Interviewer: The target is a TGS domain-containing protein: MKDIGLNKTGINKLIREGYDLLKLETFFTSGPKESRAWTIKKNTPAPKAASIIHTDFEKNFIRAEAVTCEDFIKYGSAEKCKENGKLRIEGKDYVVKDGDVLYFRVNP

The starting minibinder is: MSEKTKRQFKAFLLLREARQIARKTGDPEAFLQAIERLYAFLDSYPESELSPYLRKLKKKPKRLIEKHYN

Modelled complex:
Amino acid sequence: MKDIGLNKTGINKLIREGYDLLKLETFFTSGPKESRAWTIKKNTPAPKAASIIHTDFEKNFIRAEAVTCEDFIKYGSAEKCKENGKLRIEGKDYVVKDGDVLYFRVNP
Amino acid sequence: MSEKTKRQFKAFLLLREARQIARKTGDPEAFLQAIERLYAFLDSYPESELSPYLRKLKKKPKRLIEKHYN
């Protein structure tokens, strides 16, 4: 059935709730045993994104090592991505992109 | 890659496609159709086989379901 039956108020609520997903992004961390997905707001810089994993990572942030999810899927690991020239080094001003696979280097 | 990792990437790619459709077209019906593909994919697995990230993503507002399928 064509969904022209929603009035403007009902459509606006559905759009608002659905559009909250548009304000969010996902990044991944990949370790030897598993990859994890993390939700952040759009326009989140790398140190703030790191704080989602552990609160100390923001103030201890050194850099992020990043690959795209496409390259990670294609090459199978971050190490293979590095061997193929796909790993990027990103600093504290880097805004995390939707689908980034990240490894955060932090001070101990 | 493990099956859990592949499942997370597949779900994410469907989510990102839906976000891109909404941003490019601004069409709420196109967005809802794309997000329904994500929910259909997630519904093909029991909740026990979904990561915490995917379980949170699988939740739909009840009103979206009722309004979309009226």
């Amino acid at each position: 059935m064509k969904d022209i039956g929603l009035n403007k108020t009902g459509i606006n609520k559905l759009i608002r709730e659905g559009y909250d997903l548009l304000k969010l992004e996902t990044f991944f961390t990949s370790g030897p045993k598993e990859s994890r997905a993390w939700t952040i707001k759009k326009n989140t810089p790398a140190p703030k994104a790191a704080s989602i994993i552990h609160t100390d990572f923001e103030k201890n942030f050194i850099r992020a090592e990043a690959v795209t999810c496409e390259d990670f899927i294609k090459y199978g690991s971050a190490e293979k991505c590095k061997e193929n020239g796909k790993l990027r080094i990103e600093g504290k001003d880097y805004v995390v992109k939707d689908g980034d696979v990240l490894y955060f280097r932090v001070n101990p | 890659m493990s099956e859990k990792t592949k499942r997370q990437f597949k779900a994410f790619l469907l989510l990102r496609e839906a976000r891109q459709i909404a941003r490019k077209t601004g069409d709420p019906e196109a967005f809802l159709q794309a997000i329904e593909r994500l929910y259909a994919f997630l519904d093909s697995y029991p909740e026990s086989e979904l990561s915490p990230y995917l379980r949170k993503l699988k939740k739909k507002p009840k009103r979206l379901i009722e309004k979309h399928y009226n």

Every structure and binding outcome here comes from computation, not experiment.

Rate the binder edit E29→K as positive, negative or null for affinity.

Designer: Null, by prediction. Position 29, on the binder's second helix, makes no lasting contact with the target as glutamate or lysine, which may be why reversing its charge matters little. The starting design remains the template, the design on which edits are made.

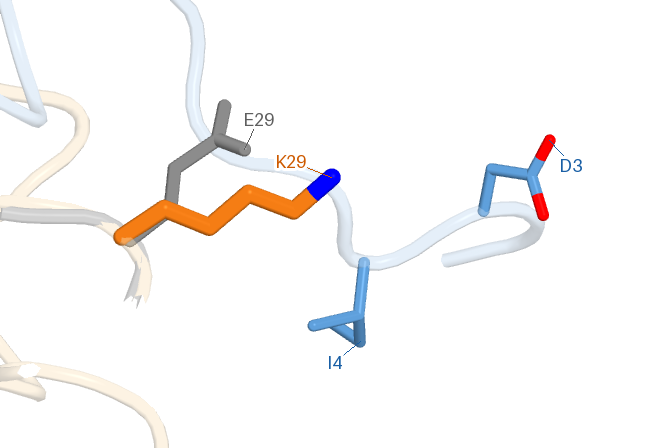
E29→K near target D3 and I4, with the old side chain gray, the new one orange and target residues blue. Throughout, dashed lines are the polar contacts of just the one model drawn; the text goes by what most predictions agree on, which may be fewer bonds.

Interviewer: Is Q8→E/R16→Q/R19→K/R63→Y likely to hurt the interaction?

Designer: No, predicted binding stays about level, and the template stands. Q16 gives up arginine's salt bridge to target E70, while K19 preserves the one to target D98. E8 still hydrogen-bonds to target S35, and Y63 only grazes target E17. Losses and gains may be cancelling.

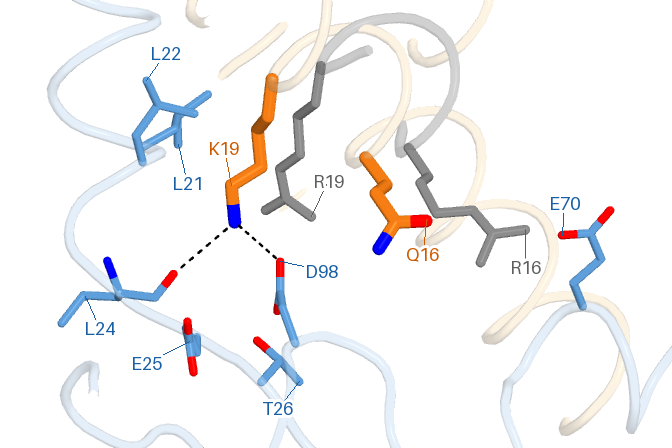
R19→K and R16→Q beside target L22, L24, E70 and D98.

Interviewer: Would you expect M1→L/L13→V/K67→R/N70→F to loosen the binder's hold?

Designer: Yes, the modelled hold loosens, so these edits are dropped. L1 rests on target F72 and I73 as methionine does, V13 loses a faint contact with target I73, and F70 stays unengaged. R67 even gains a salt bridge to target E17, so the contacts don't readily explain the decline.

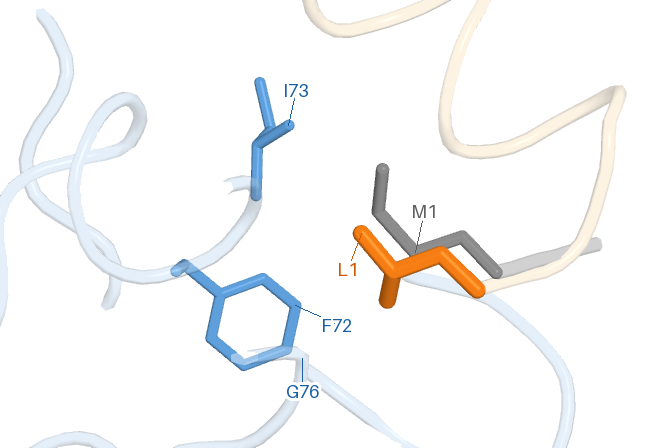
M1→L beside target F72, I73 and G76.

Interviewer: Tell me plainly whether M1→Q/F31→S/Y53→H/R63→I helps or harms binding.

Designer: It harms predicted binding severely, and the binder can't be placed reliably. In the template, M1 lies against target F72 and I73, F31 against target G18, and Y53 against target T26 and A37. Making them all more polar plausibly strips away useful packing, though no single edit can be blamed.

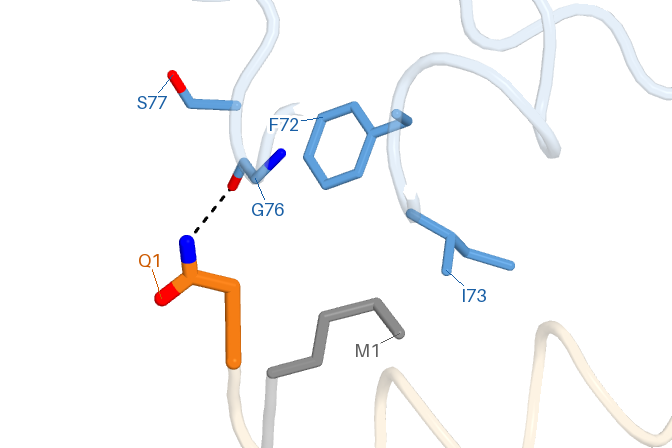
M1→Q beside target F72, I73, G76 and S77.

Interviewer: What happens to binding when the binder carries R19→K alone?

Designer: Predicted binding improves, and this becomes the template. From the first helix, lysine keeps the packing against target L22, the hydrogen bond to target L24's backbone and the salt bridge to target D98. It loses arginine's bond to target L21's backbone, so the gain isn't obvious from the contacts. Perhaps the slimmer cation fits more comfortably.

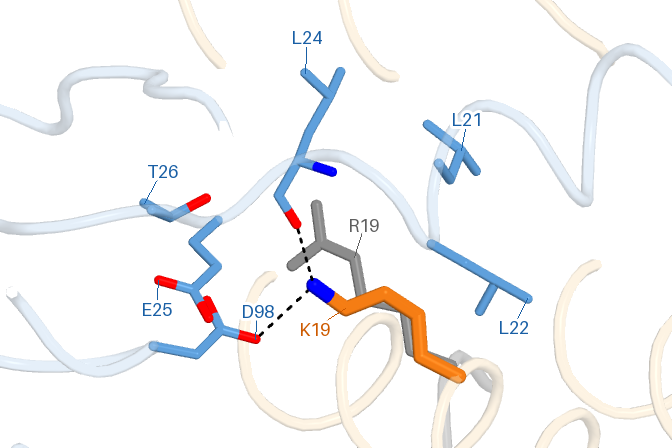
R19→K among target L21, L22, L24 and D98.

Interviewer: Is F12→K/K19→H/G26→L/E29→W positive, negative or null for affinity?

Designer: Strongly negative in the prediction, with no dependable bound arrangement. The template's F12 nestles against target T26, F28, C69, D98 and G99, where burying a lysine could be costly. Histidine at 19 is short and mostly neutral, a poor substitute in the D98 salt bridge. Both are suspects, whereas binder positions 26 and 29 only skim the target in the template.

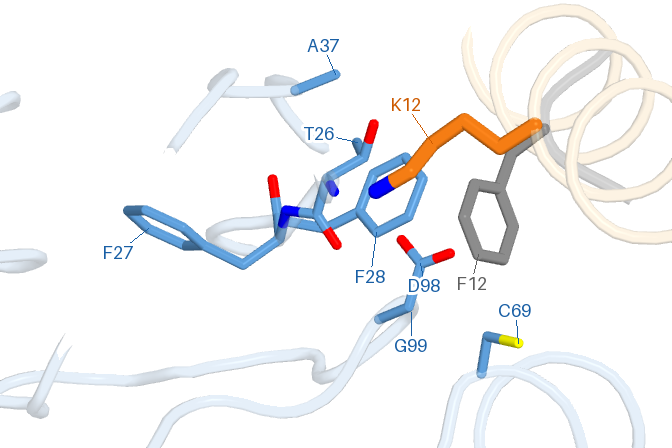
F12→K overlaid on the template's pose, near target T26, F28, C69 and D98.

Interviewer: Would K4→A/L13→Y/R16→E/R63→K hurt the interaction?

Designer: Yes, it's predicted to hurt. A4 loses a salt bridge to target E34. E16 loses another to target E70 and puts a negative charge near target D98, while K63 is out of contact. Y13 adds packing against target I73, but poorer charge matching may outweigh that. The template is unchanged.

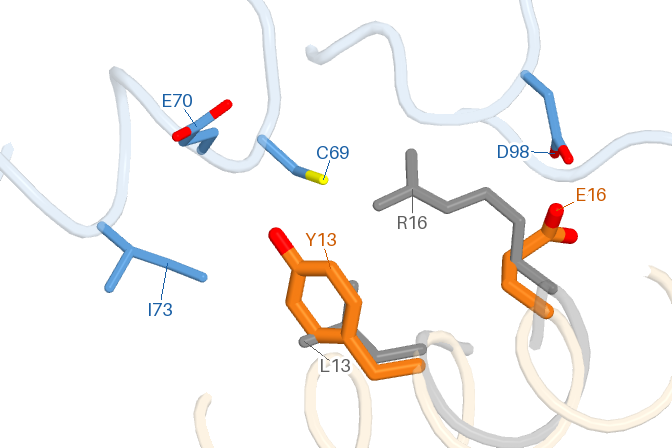
L13→Y and R16→E near target C69, E70, I73 and D98.

Interviewer: Plainly, does K19→I help or harm?

Designer: It greatly harms computed binding. Isoleucine still meets target L22, but without an amino group it loses both the D98 salt bridge and the bond to L24's backbone. Binder A22, R23 and F31 lose contacts too. This step isolates the edit, and suggests that hydrophobic packing alone is insufficient here. K19 stays.

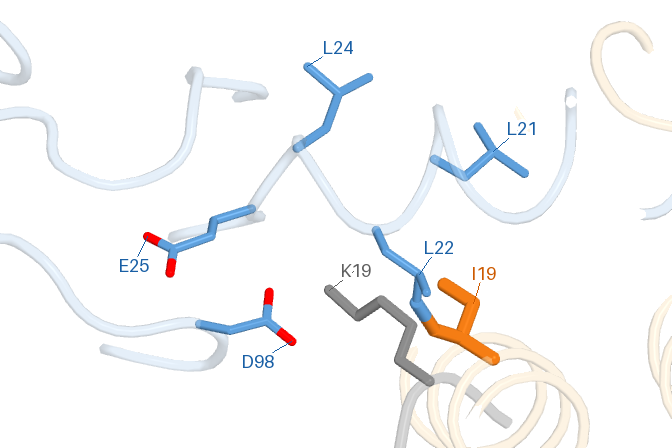
K19→I beside target L22, L24 and D98.

Interviewer: What happens with F9→Y/F12→K/R23→F/P61→R?

Designer: Predicted binding deteriorates sharply, and no trustworthy placement emerges. The template's F9 occupies a hydrophobic patch of target F28, C69, F72, I73 and V101, where a hydroxyl may lack a partner. Lysine again replaces the neighboring F12 ring, and F23 cannot reproduce arginine's hydrogen bond to target L22's backbone. Binder P61 has no lasting contact to lose. Their separate effects are unknown.

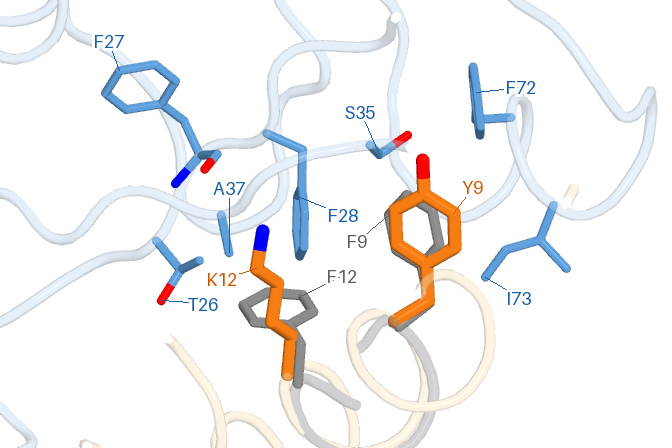
F9→Y and F12→K overlaid on the template's pose, near target T26, F28, F72 and I73.

Interviewer: How do you rate A22→P/R23→K/F31→Y/K67→G for affinity?

Designer: Strongly negative, as modelled. P22 contacts target Y19 instead of L22, which K23 now leans on. Y31 adds packing against target L14 and I15 and a bond to L14's backbone, and G67 removes a positive charge near target K13. Those contacts don't explain the loss. Proline may strain the first helix, but this step doesn't isolate it.

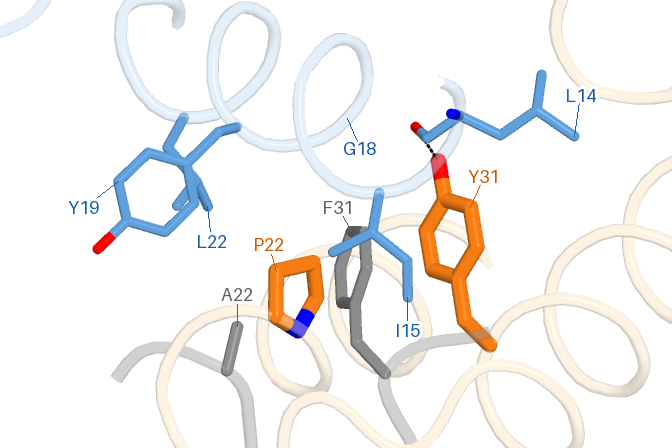
F31→Y and A22→P near target L14, I15, G18, Y19 and L22.

Interviewer: Is Q8→L/E17→D/K24→E/K60→M likely to hurt the interaction?

Designer: No, it's predicted to help greatly, and all four edits join K19 in the template. L8 trades glutamine's hydrogen bond to target S35's backbone for packing across the strand residues F28, S35, R36 and A37. On the third helix, M60 reaches target L21, which binder L15 and K19 now also touch. Binder D17 and E24 remain unengaged. Broader nonpolar coverage is the likely reason, though the credit belongs to the group.

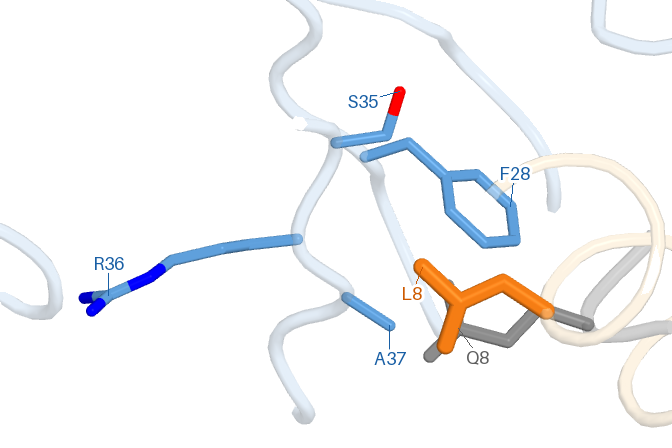
Q8→L against target F28, S35, R36 and A37.

Interviewer: Would you expect L15→I/K19→R/F31→L/R63→M to loosen the hold?

Designer: Yes, the predicted hold loosens a great deal, and the binder shifts. In the current template, F31 spans target L14, E17, G18 and L21, whereas L31 meets I15, G18 and Y19. M63 forfeits the salt bridge that R63 now makes to target E17. Binder I15 still touches target L21, and R19 still pairs with target D98. A disturbed fit along the target helix may be responsible.

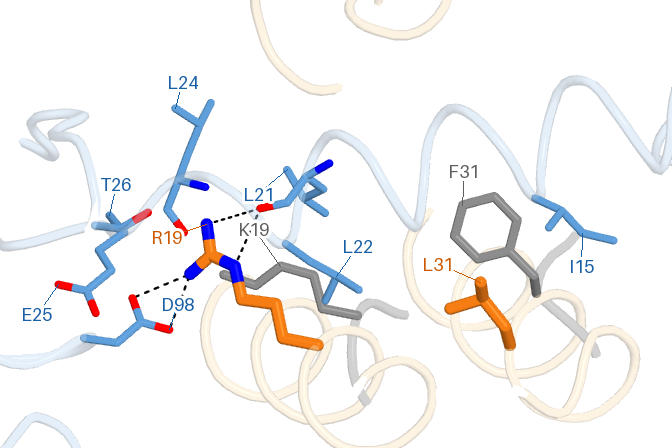
K19→R and F31→L near target I15, L21, L22, L24 and D98.

Interviewer: Does L13→F/L15→A/Q20→R/L64→I help or harm?

Designer: It harms modelled binding badly, and the binder moves again. A15 is too short to reach target L21, while F13 presses against target C69 and I73. I64 keeps leucine's contacts with target L14 and E17, and R20 stays clear. Either the lost packing or the added bulk could matter.

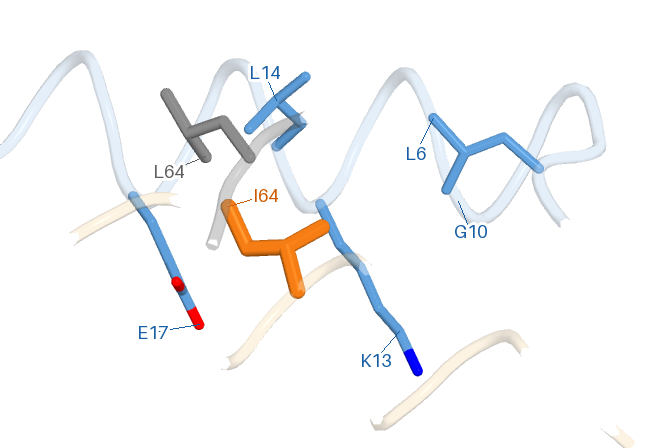
L64→I near target K13, L14 and E17, with the template overlaid on the new pose.

Interviewer: What happens with L13→F by itself?

Designer: Computed binding deteriorates steeply. Leucine only brushes target I73, whereas phenylalanine packs against C69 and I73, so more contact isn't necessarily better. Elsewhere, target E17 switches its salt bridge from binder R63 to K67. The contacts give no clear cause, though the ring may unsettle how the first helix sits. L13 stays.

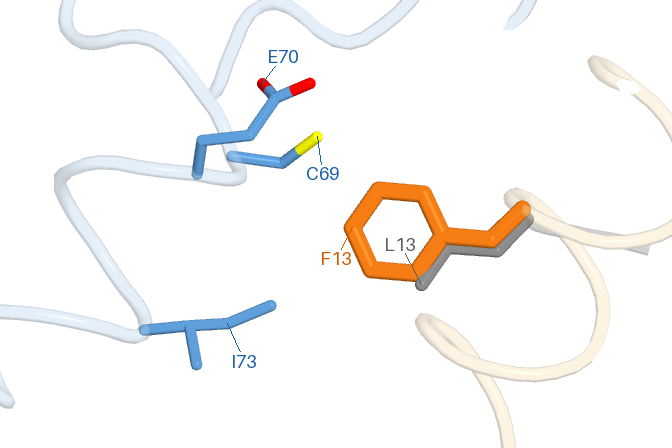
L13→F beside target C69, E70 and I73.

Interviewer: Rate L15→A/Y53→F/R63→F/K67→Y for affinity.

Designer: Strongly negative, by prediction, with the binder repositioned. A15 again loses target L21, and F53 leaves target A37 for L21 and L24. F63 exchanges the salt bridge to target E17 for packing against target I4, and Y67 finds no lasting partner. Losing anchors on the target helix may let the binder slide.

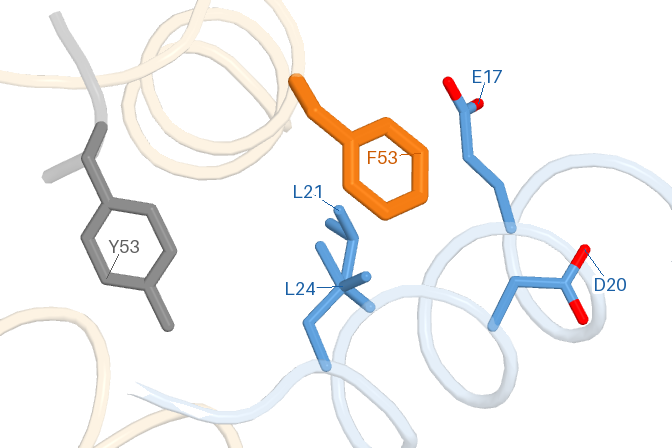
Y53→F near target E17, D20, L21 and L24, with the template overlaid on the new pose.

Interviewer: Is F31→Y alone likely to hurt the interaction?

Designer: Yes, it's predicted to hurt severely. Tyrosine retains target L14 and G18 but loses E17 and L21. Binder L15, A22 and P28 also lose packing along that helix, despite new contacts from binder H68 and Y69. The extra hydroxyl seems hard to accommodate, which also fits the earlier step containing Y31.

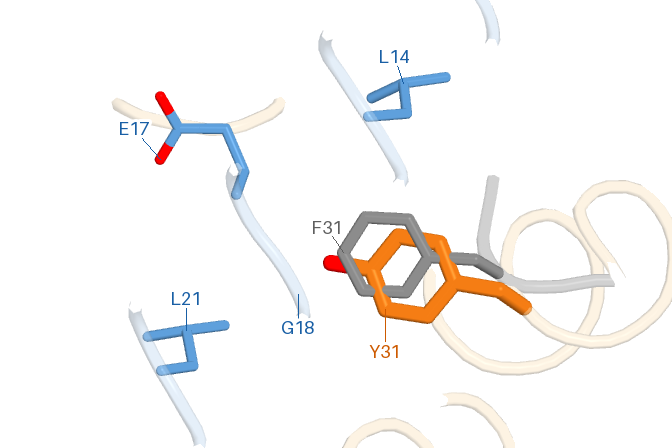
F31→Y against target L14, E17, G18 and L21.

Interviewer: Which design is best overall?

Designer: The one carrying Q8→L/E17→D/R19→K/K24→E/K60→M, with a confidently modelled interface and far better predicted binding than the start: MSEKTKRLFKAFLLLRDAKQIARETGDPEAFLQAIERLYAFLDSYPESELSPYLRKLKKMPKRLIEKHYN

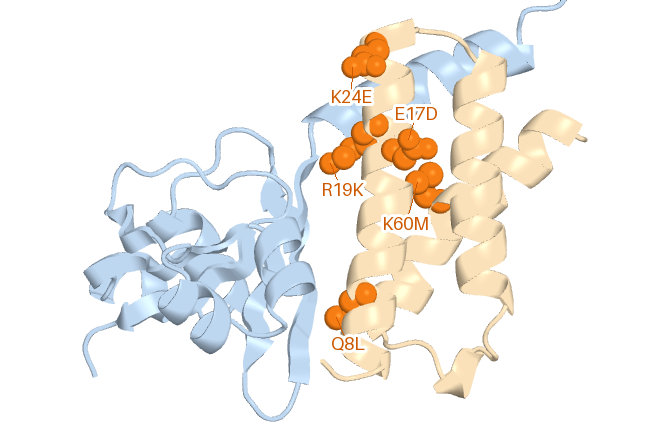
The final complex, with the target pale blue, the binder pale orange and side chains that differ from the start as orange spheres.

Interviewer: What does this target want from a binder?

Designer: The predictions favor broad hydrophobic packing bordered by well-placed positive charges. Binder L8, F9 and F12 cover the surface around target F28, while binder L15, F31 and M60 gather around target L21. Single edits support lysine at 19, pairing with target D98, phenylalanine over tyrosine at 31, and leucine over phenylalanine at 13. The other preferences rest on grouped edits, including arginines at 16 and 63 facing target E70 and E17.

They disfavor isoleucine at 19 and, less certainly, lysine at 12, glutamate at 16, alanine at 15 and proline at 22. The favored design extends its nonpolar contact while keeping its phenylalanines and the salt bridges beside them.